# Fitting a helical minibinder to a lysine- and arginine-rich surface

How do you grip a surface that is mostly comfortable in water? This site, on a helix-turn-helix transcriptional regulator from Methanobrevibacter, mixes flexible basic side chains and small polar groups with an exposed phenylalanine. A binder has to bury what hydrophobic surface it can while compensating any polar group it dehydrates.

Target sequence: MNSYSKCPIELVVRLIKKKWVVQILRDLFFGKSRFSEFKKDKPLLSNKVLSNCLKSMEKDGLIQRISDRYERDVEYILTKKGQALNKIVYELAMFSIDEDMGDTKFNDETKGKLRSSFKDKLLFKS

Starting 88-residue minibinder: SQLLQQLKDIRDGFEVILDGQDDMAIPLLQEIDDLMKENPKINEFLSKKDFEKLFNLYRSGDTKAGRKFLKKVYKKFDKKLEKYIASQ

Backbone model:
Amino acid sequence: MNSYSKCPIELVVRLIKKKWVVQILRDLFFGKSRFSEFKKDKPLLSNKVLSNCLKSMEKDGLIQRISDRYERDVEYILTKKGQALNKIVYELAMFSIDEDMGDTKFNDETKGKLRSSFKDKLLFKS
Amino acid sequence: SQLLQQLKDIRDGFEVILDGQDDMAIPLLQEIDDLMKENPKINEFLSKKDFEKLFNLYRSGDTKAGRKFLKKVYKKFDKKLEKYIASQ
Repeated sequence: MNSYSKCPIELVVRLIKKKWVVQILRDLFFGKSRFSEFKKDKPLLSNKVLSNCLKSMEKDGLIQRISDRYERDVEYILTKKGQALNKIVYELAMFSIDEDMGDTKFNDETKGKLRSSFKDKLLFKS
Repeated sequence: SQLLQQLKDIRDGFEVILDGQDDMAIPLLQEIDDLMKENPKINEFLSKKDFEKLFNLYRSGDTKAGRKFLKKVYKKFDKKLEKYIASQ
């Protein structure tokens, strides 16, 4: 085992580098909880890939599923461990805004609204 | 095409369940239900009657019966999908 496997940064990277994990975390912080909600607006995300992603996130202890007695409705919620990634997801957004990433650069007013929205969803949610 | 992509995604969802992930059945069948409502052409490949029976078996917690019926549904669906692909 190499020395990088013990680095605290690499330990977190192993969790979040898996495909779709950060995007599903974002969705969870923004109030989505259902399989179909994670699929919406992600045309490249198949049922198989999402199923595997959610199973992997459960195994990693980032999410847990909640289902009713009738099993008609299944929701996924962040665990305490998953919630603790809030600041990392926040800083990903701040870096992108600060560096003017994306197809269209934002003016100062739009940047202010985005910063407030991400702060509300990621820093004050729990 | 959009229809072809949806049909392949439905088949993949059935395969997830058949590969041993019965706990994913409810969320996957709910997604398939939504797809069938969006695109009625899917009914030519997966009858509403068969789908509702399948979904009800899993919702009732009878995963053994659900899995047995899913194998039957999957075989019919896959045959129709492969015929459709060959005709394109």

Every structure and binding outcome here comes from computation, and none has been measured. Mutations are always in the binder, and each variant is built on and compared with the reference, meaning the best design so far.

## Helix 2 and the loop before it

M24L/L28M swaps two hydrophobic residues. Binder Met24 rests on target Phe35, Ser51 and Lys55, and binder Leu28 on target Phe35 and Asn47. The predicted effect is much weaker binding. No reliable complex emerges from the model. Since the composition is unchanged, shape seems to matter here, though either mutation could be responsible.

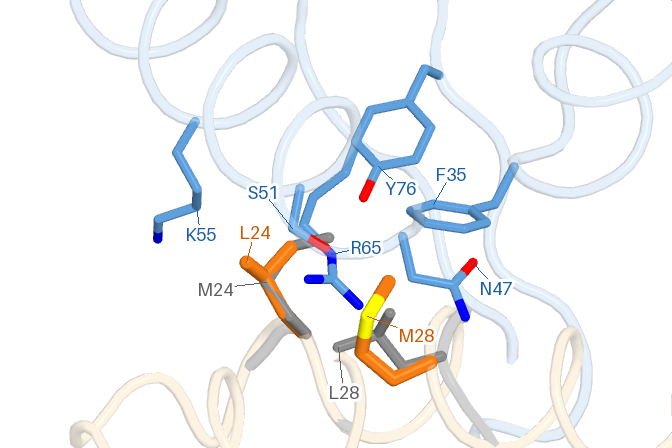
M24L/L28M overlaid on the reference pose near target Phe35, Asn47, Ser51 and Lys55, with old side chains gray, new ones orange and target residues blue. The close-ups each come from a single predicted structure, whose polar contacts are dashed; some don't hold up in repeat predictions, and the text doesn't count them.

Q30N shortens a binder glutamine that only grazes target Arg72. The predicted consequence is a gain in binding, and this becomes the reference. Asn30 lightly brushes target Arg72 and Asp73, too little to explain the gain.

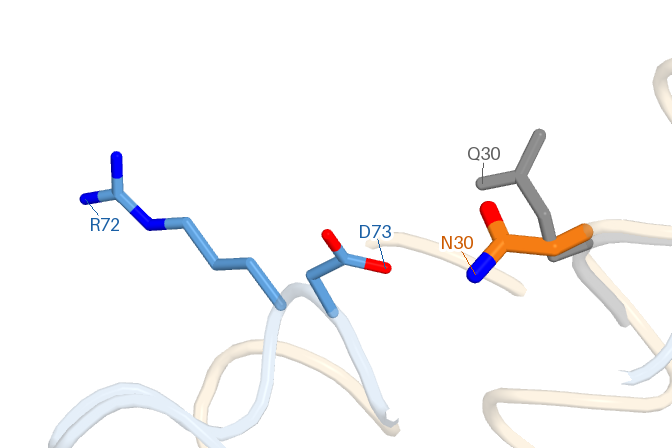
Q30N beside target Arg72 and Asp73.

P27F/L28S changes binder Pro27, which sits against target Phe35 and Val74, along with its neighbor Leu28. With both in place, predicted binding is far weaker. The model finds no convincing pose. The larger ring may crowd the site, serine may leave a gap, or both.

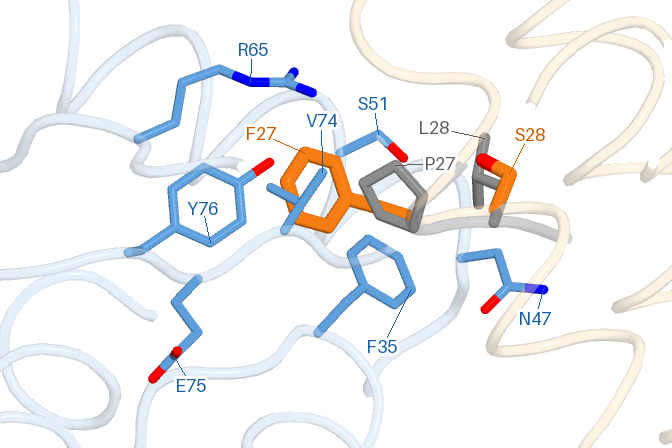
P27F/L28S overlaid on the reference pose, with target Phe35, Asn47 and Val74.

Q21D/L28Q again replaces Leu28, plus binder Gln21, a loop residue that skims target Asn52 and Lys55. The pair is expected to impair binding severely. Asp21 forms a salt bridge to target Lys55, and Gln28 keeps touching target Phe35 while hydrogen bonding to Asn47. However, binder Asp9 loses its backbone-mediated bonds with that asparagine. New polar contacts may not repay burying an amide where leucine sat, but neither mutation is isolated.

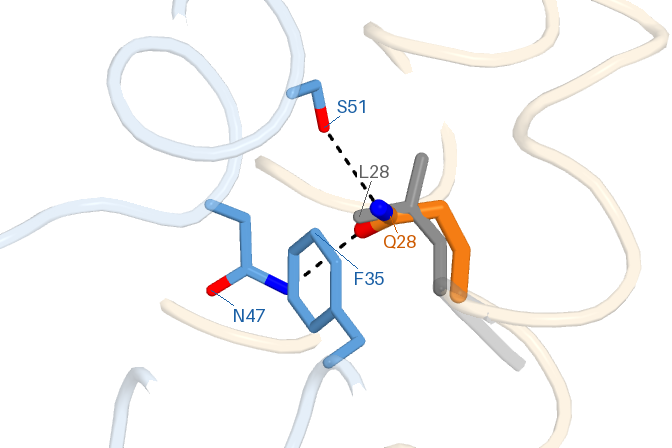
L28Q with target Phe35, Asn47 and Ser51.

## The flanks of the Phe35 patch

D23T/R59A removes two charges. Binder Asp23 pairs with target Lys55 and bonds through its backbone to Arg65, while binder Arg59, on helix 4, lies against target Arg72. The mutant is predicted to bind about as well as the reference, which stays. Thr23 loses the salt bridge but keeps the backbone bond and leans on target Arg65, and Ala59 still reaches target Arg72. Both charges may be dispensable, or their effects may cancel.

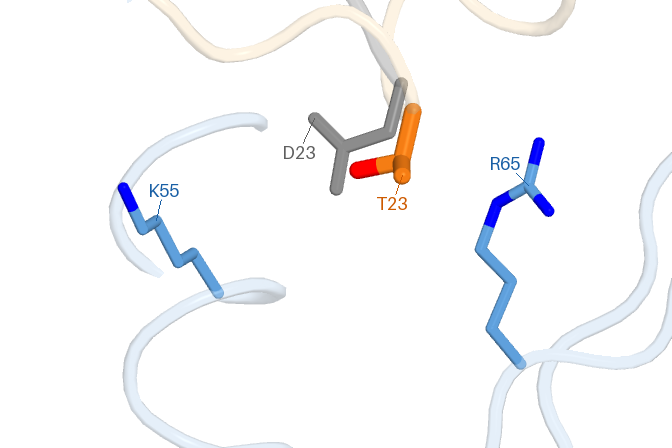
D23T next to target Lys55 and Arg65.

Consider E31Y, at a helix 2 glutamate that touches target Phe35 and forms a salt bridge with Lys39. It is predicted to improve binding greatly and is carried forward. Tyr31 spreads across target Phe35, Ser36, Lys39 and Asn47. An aromatic face against the phenylalanine and the lysine's hydrocarbon stem is plausibly worth more than an exposed ion pair.

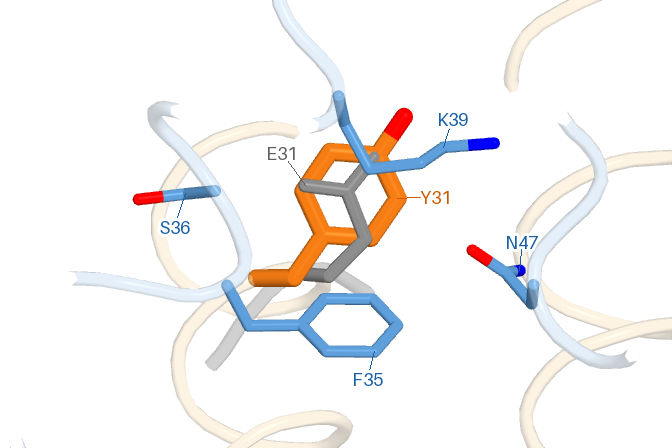
E31Y among target Phe35, Ser36, Lys39 and Asn47.

## Helix 1 and the adjoining helix 2 surface

V16N puts an amide in place of a helix 1 valine that nestles against target Asn47 and Lys48. Binding is expected to get much weaker. Asn16 retains only the target Lys48 contact, and binder Leu28 comes off target Phe35. The valine may brace the neighboring hydrophobic cluster.

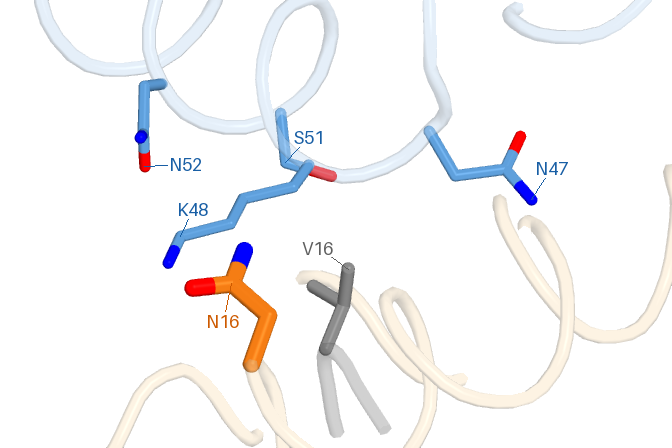
V16N near target Asn47 and Lys48.

V16W/F55E enlarges the same valine and replaces binder Phe55, which lies against target Arg72. The computed consequence is a large loss of binding. No dependable pose emerges. Tryptophan may be too bulky, or losing the phenylalanine may unsettle helix 4.

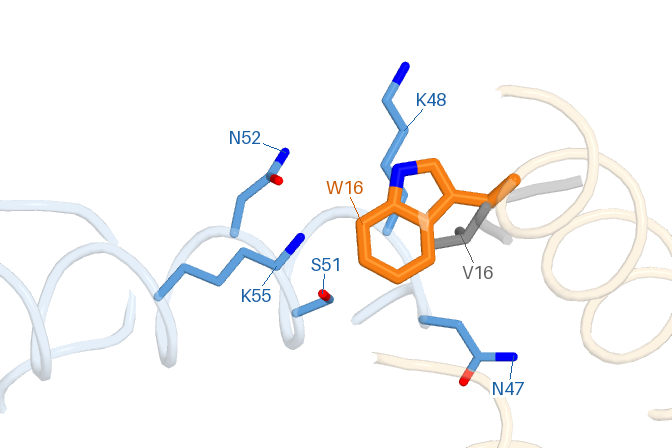
V16W with target Asn47, Lys48 and Ser51.

D34E lengthens a helix 2 aspartate that hydrogen bonds to target Ser36. With it in place, predicted binding is about the same, and it is not adopted. Glu34 keeps the bond, so reach seems uncritical here.

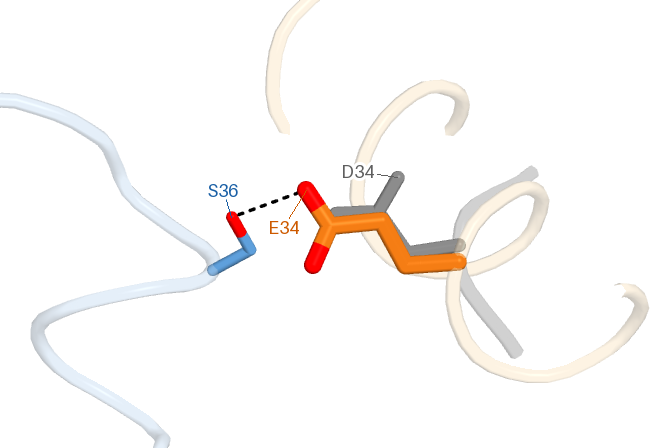
D34E beside target Ser36.

M24Q changes only binder Met24, the residue spanning target Phe35, Ser51 and Lys55. It sharply weakens modelled binding. Gln24 gains a hydrogen bond to target Tyr76 but loses Phe35. The side chains are similar in length, which suggests that methionine's nonpolar tip is what counts.

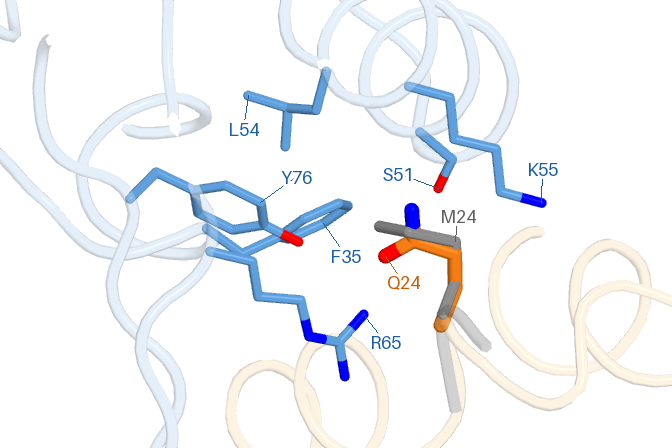
M24Q among target Phe35, Ser51, Lys55 and Tyr76.

D12Q neutralizes and lengthens a helix 1 aspartate that hydrogen bonds to both the backbone and side chain of target Asn47. The mutant is expected to bind less tightly than the reference. Gln12 keeps only the backbone bond. A carboxylate may be the better acceptor here, particularly with target Lys48 nearby.

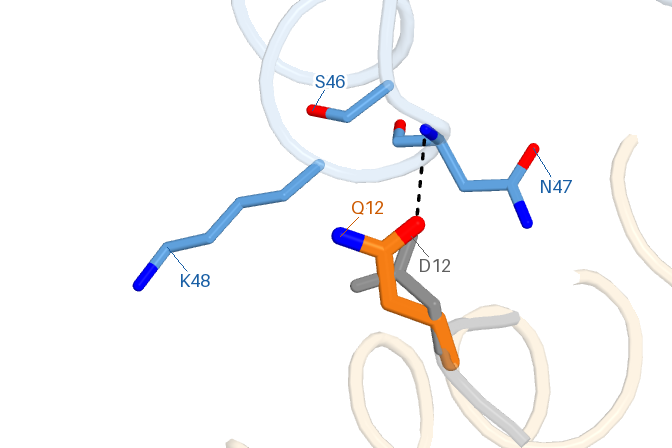
D12Q with target Ser46, Asn47 and Lys48.

Next, L28R/D34N replaces binder Leu28, on target Phe35 and Asn47, and binder Asp34, on target Ser36. In the model this greatly worsens binding. No trustworthy complex forms. Burying a positive charge against a basic surface is the likelier problem, although D34N is not tested alone.

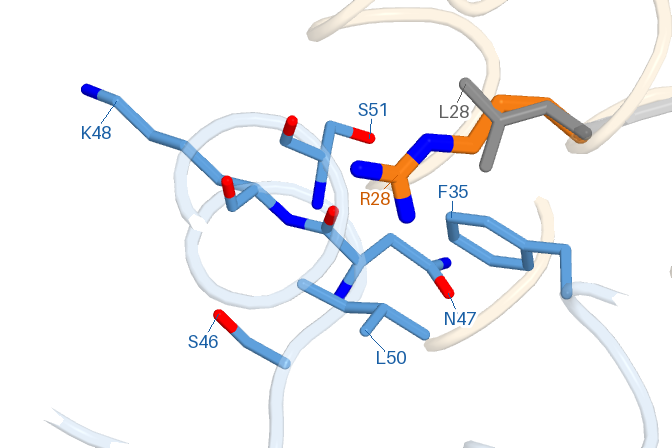
L28R overlaid on the reference pose, with target Phe35, Asn47 and Lys48.

D9Y replaces a helix 1 aspartate that pairs with target Lys39 and hydrogen bonds to Asn47. The predicted effect is far weaker binding. Tyr9 keeps just the bond from its backbone to target Asn47. The exchange that pays off at binder position 31 does not transfer, presumably because this carboxylate holds target Lys39 and Asn47 together in a way a ring cannot.

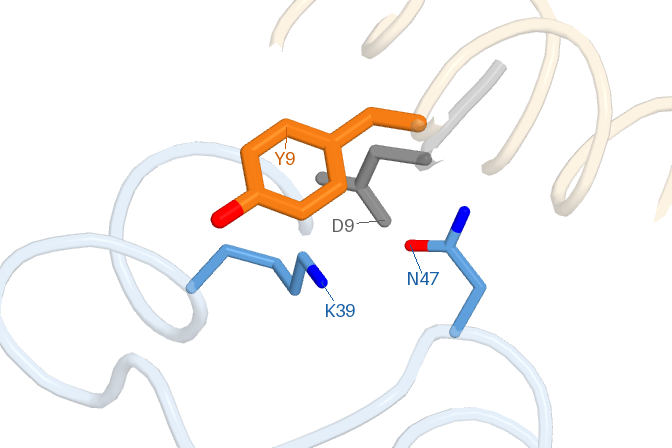
D9Y beside target Lys39 and Asn47.

## The far end of helix 2, and helix 4

D34Y puts a ring at the binder position that bonds to target Ser36. The predicted consequence is no real difference, so Asp34 stays. Tyr34 rests on the serine without the hydrogen bond. Together with D34E, this suggests a permissive edge position.

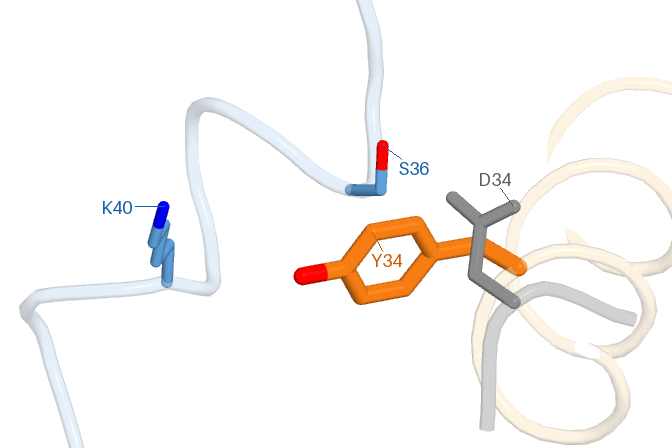
D34Y near target Ser36 and Lys40.

P27K/D33L changes binder Pro27, against target Phe35 and Val74, and binder Asp33, which pairs with target Arg72. With both in place, binding is modelled as far weaker. The binder has no well-defined pose. Charge in a hydrophobic niche and a lost salt bridge could each contribute.

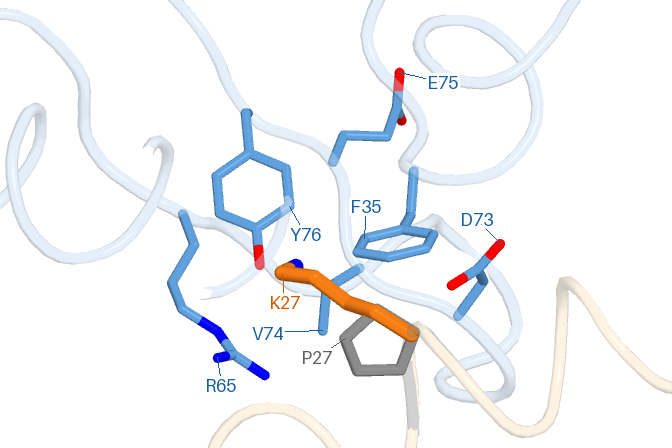
P27K overlaid on the reference pose, with target Phe35, Arg65 and Val74.

L28K/D34S returns to binder Leu28 and Asp34, the partners of target Phe35/Asn47 and Ser36 respectively. It is expected to damage binding badly. Again no credible complex is predicted. Because position 34 accepts quite different residues, suspicion falls mainly on the lysine.

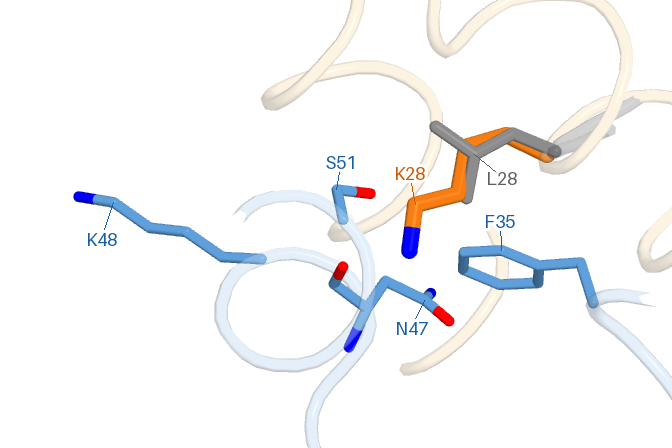
L28K overlaid on the reference pose, with target Phe35, Asn47 and Lys48.

Y31W enlarges the binder ring covering target Phe35, Ser36, Lys39 and Asn47. The mutant is predicted to bind much as the reference does, and tyrosine is retained. Trp31 covers the same residues, while binder Asp9 loses its salt bridge and a hydrogen bond. Either aromatic seems to serve, and the larger ring may offset what Asp9 gives up.

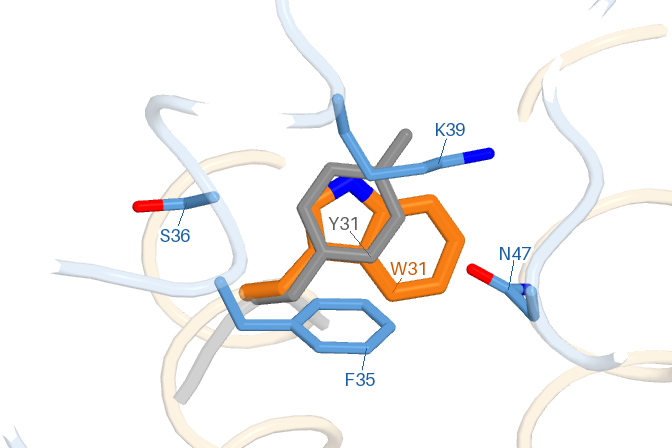
Y31W among target Phe35, Ser36, Lys39 and Asn47.

Take D12E/R59K, which preserves both charges. Binder Asp12 bonds to target Asn47, while binder Arg59 bonds to the backbone of target Glu71, close to the like charge of Arg72. The pair is predicted to improve binding and becomes the reference. Glu12 reaches the backbones of target Asn47 and Lys48. Lys59 bonds to those of target Asp68 and Glu71, rests on Arg69 and no longer crowds Arg72. Better reach and less repulsion could both help, and the credit cannot be divided.

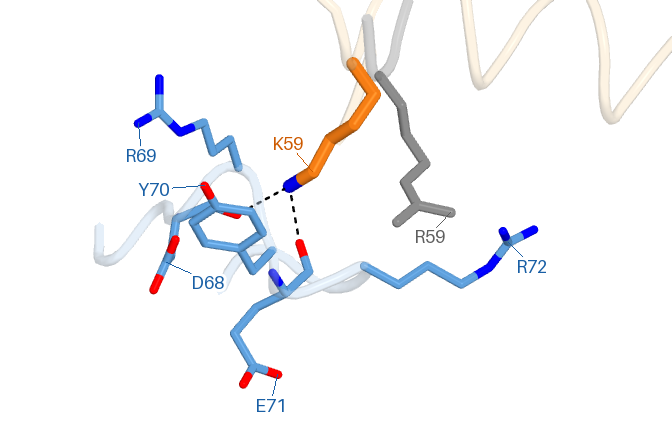
R59K beside target Asp68, Arg69, Glu71 and Arg72.

## The whole interface

The best design carries D12E/Q30N/E31Y/R59K. It has a confidently modelled interface and is predicted to bind far better than the start.

Final sequence: SQLLQQLKDIREGFEVILDGQDDMAIPLLNYIDDLMKENPKINEFLSKKDFEKLFNLYKSGDTKAGRKFLKKVYKKFDKKLEKYIASQ

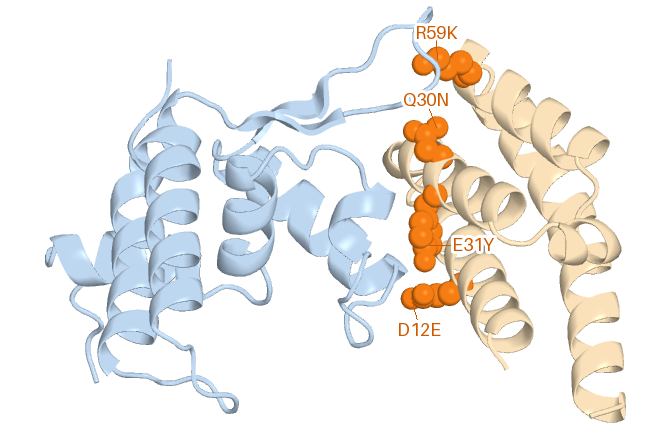
The final complex, with the target pale blue, the binder pale orange and side chains that differ from the start as orange spheres.

The predictions favor a closely fitted hydrophobic cluster around target Phe35: methionine at binder position 24, tyrosine or tryptophan at 31, and probably proline at 27 and leucine at 28, although those two are only ever changed alongside other residues. A compact nonpolar side chain, valine, suits binder position 16 against target Asn47 and Lys48.

Around that core, they favor acids at binder positions 9 and 12, facing target Lys39, Asn47 and Lys48, with Glu12 supported only in combination with Lys59. Binder Asn30 and Lys59 engage the target stretch from Asp68 to Val74, and binder position 34 has room to vary. The changes they disfavor are polar or charged residues in the cluster, a polar residue at 16, and removing the carboxylate at 9 or 12.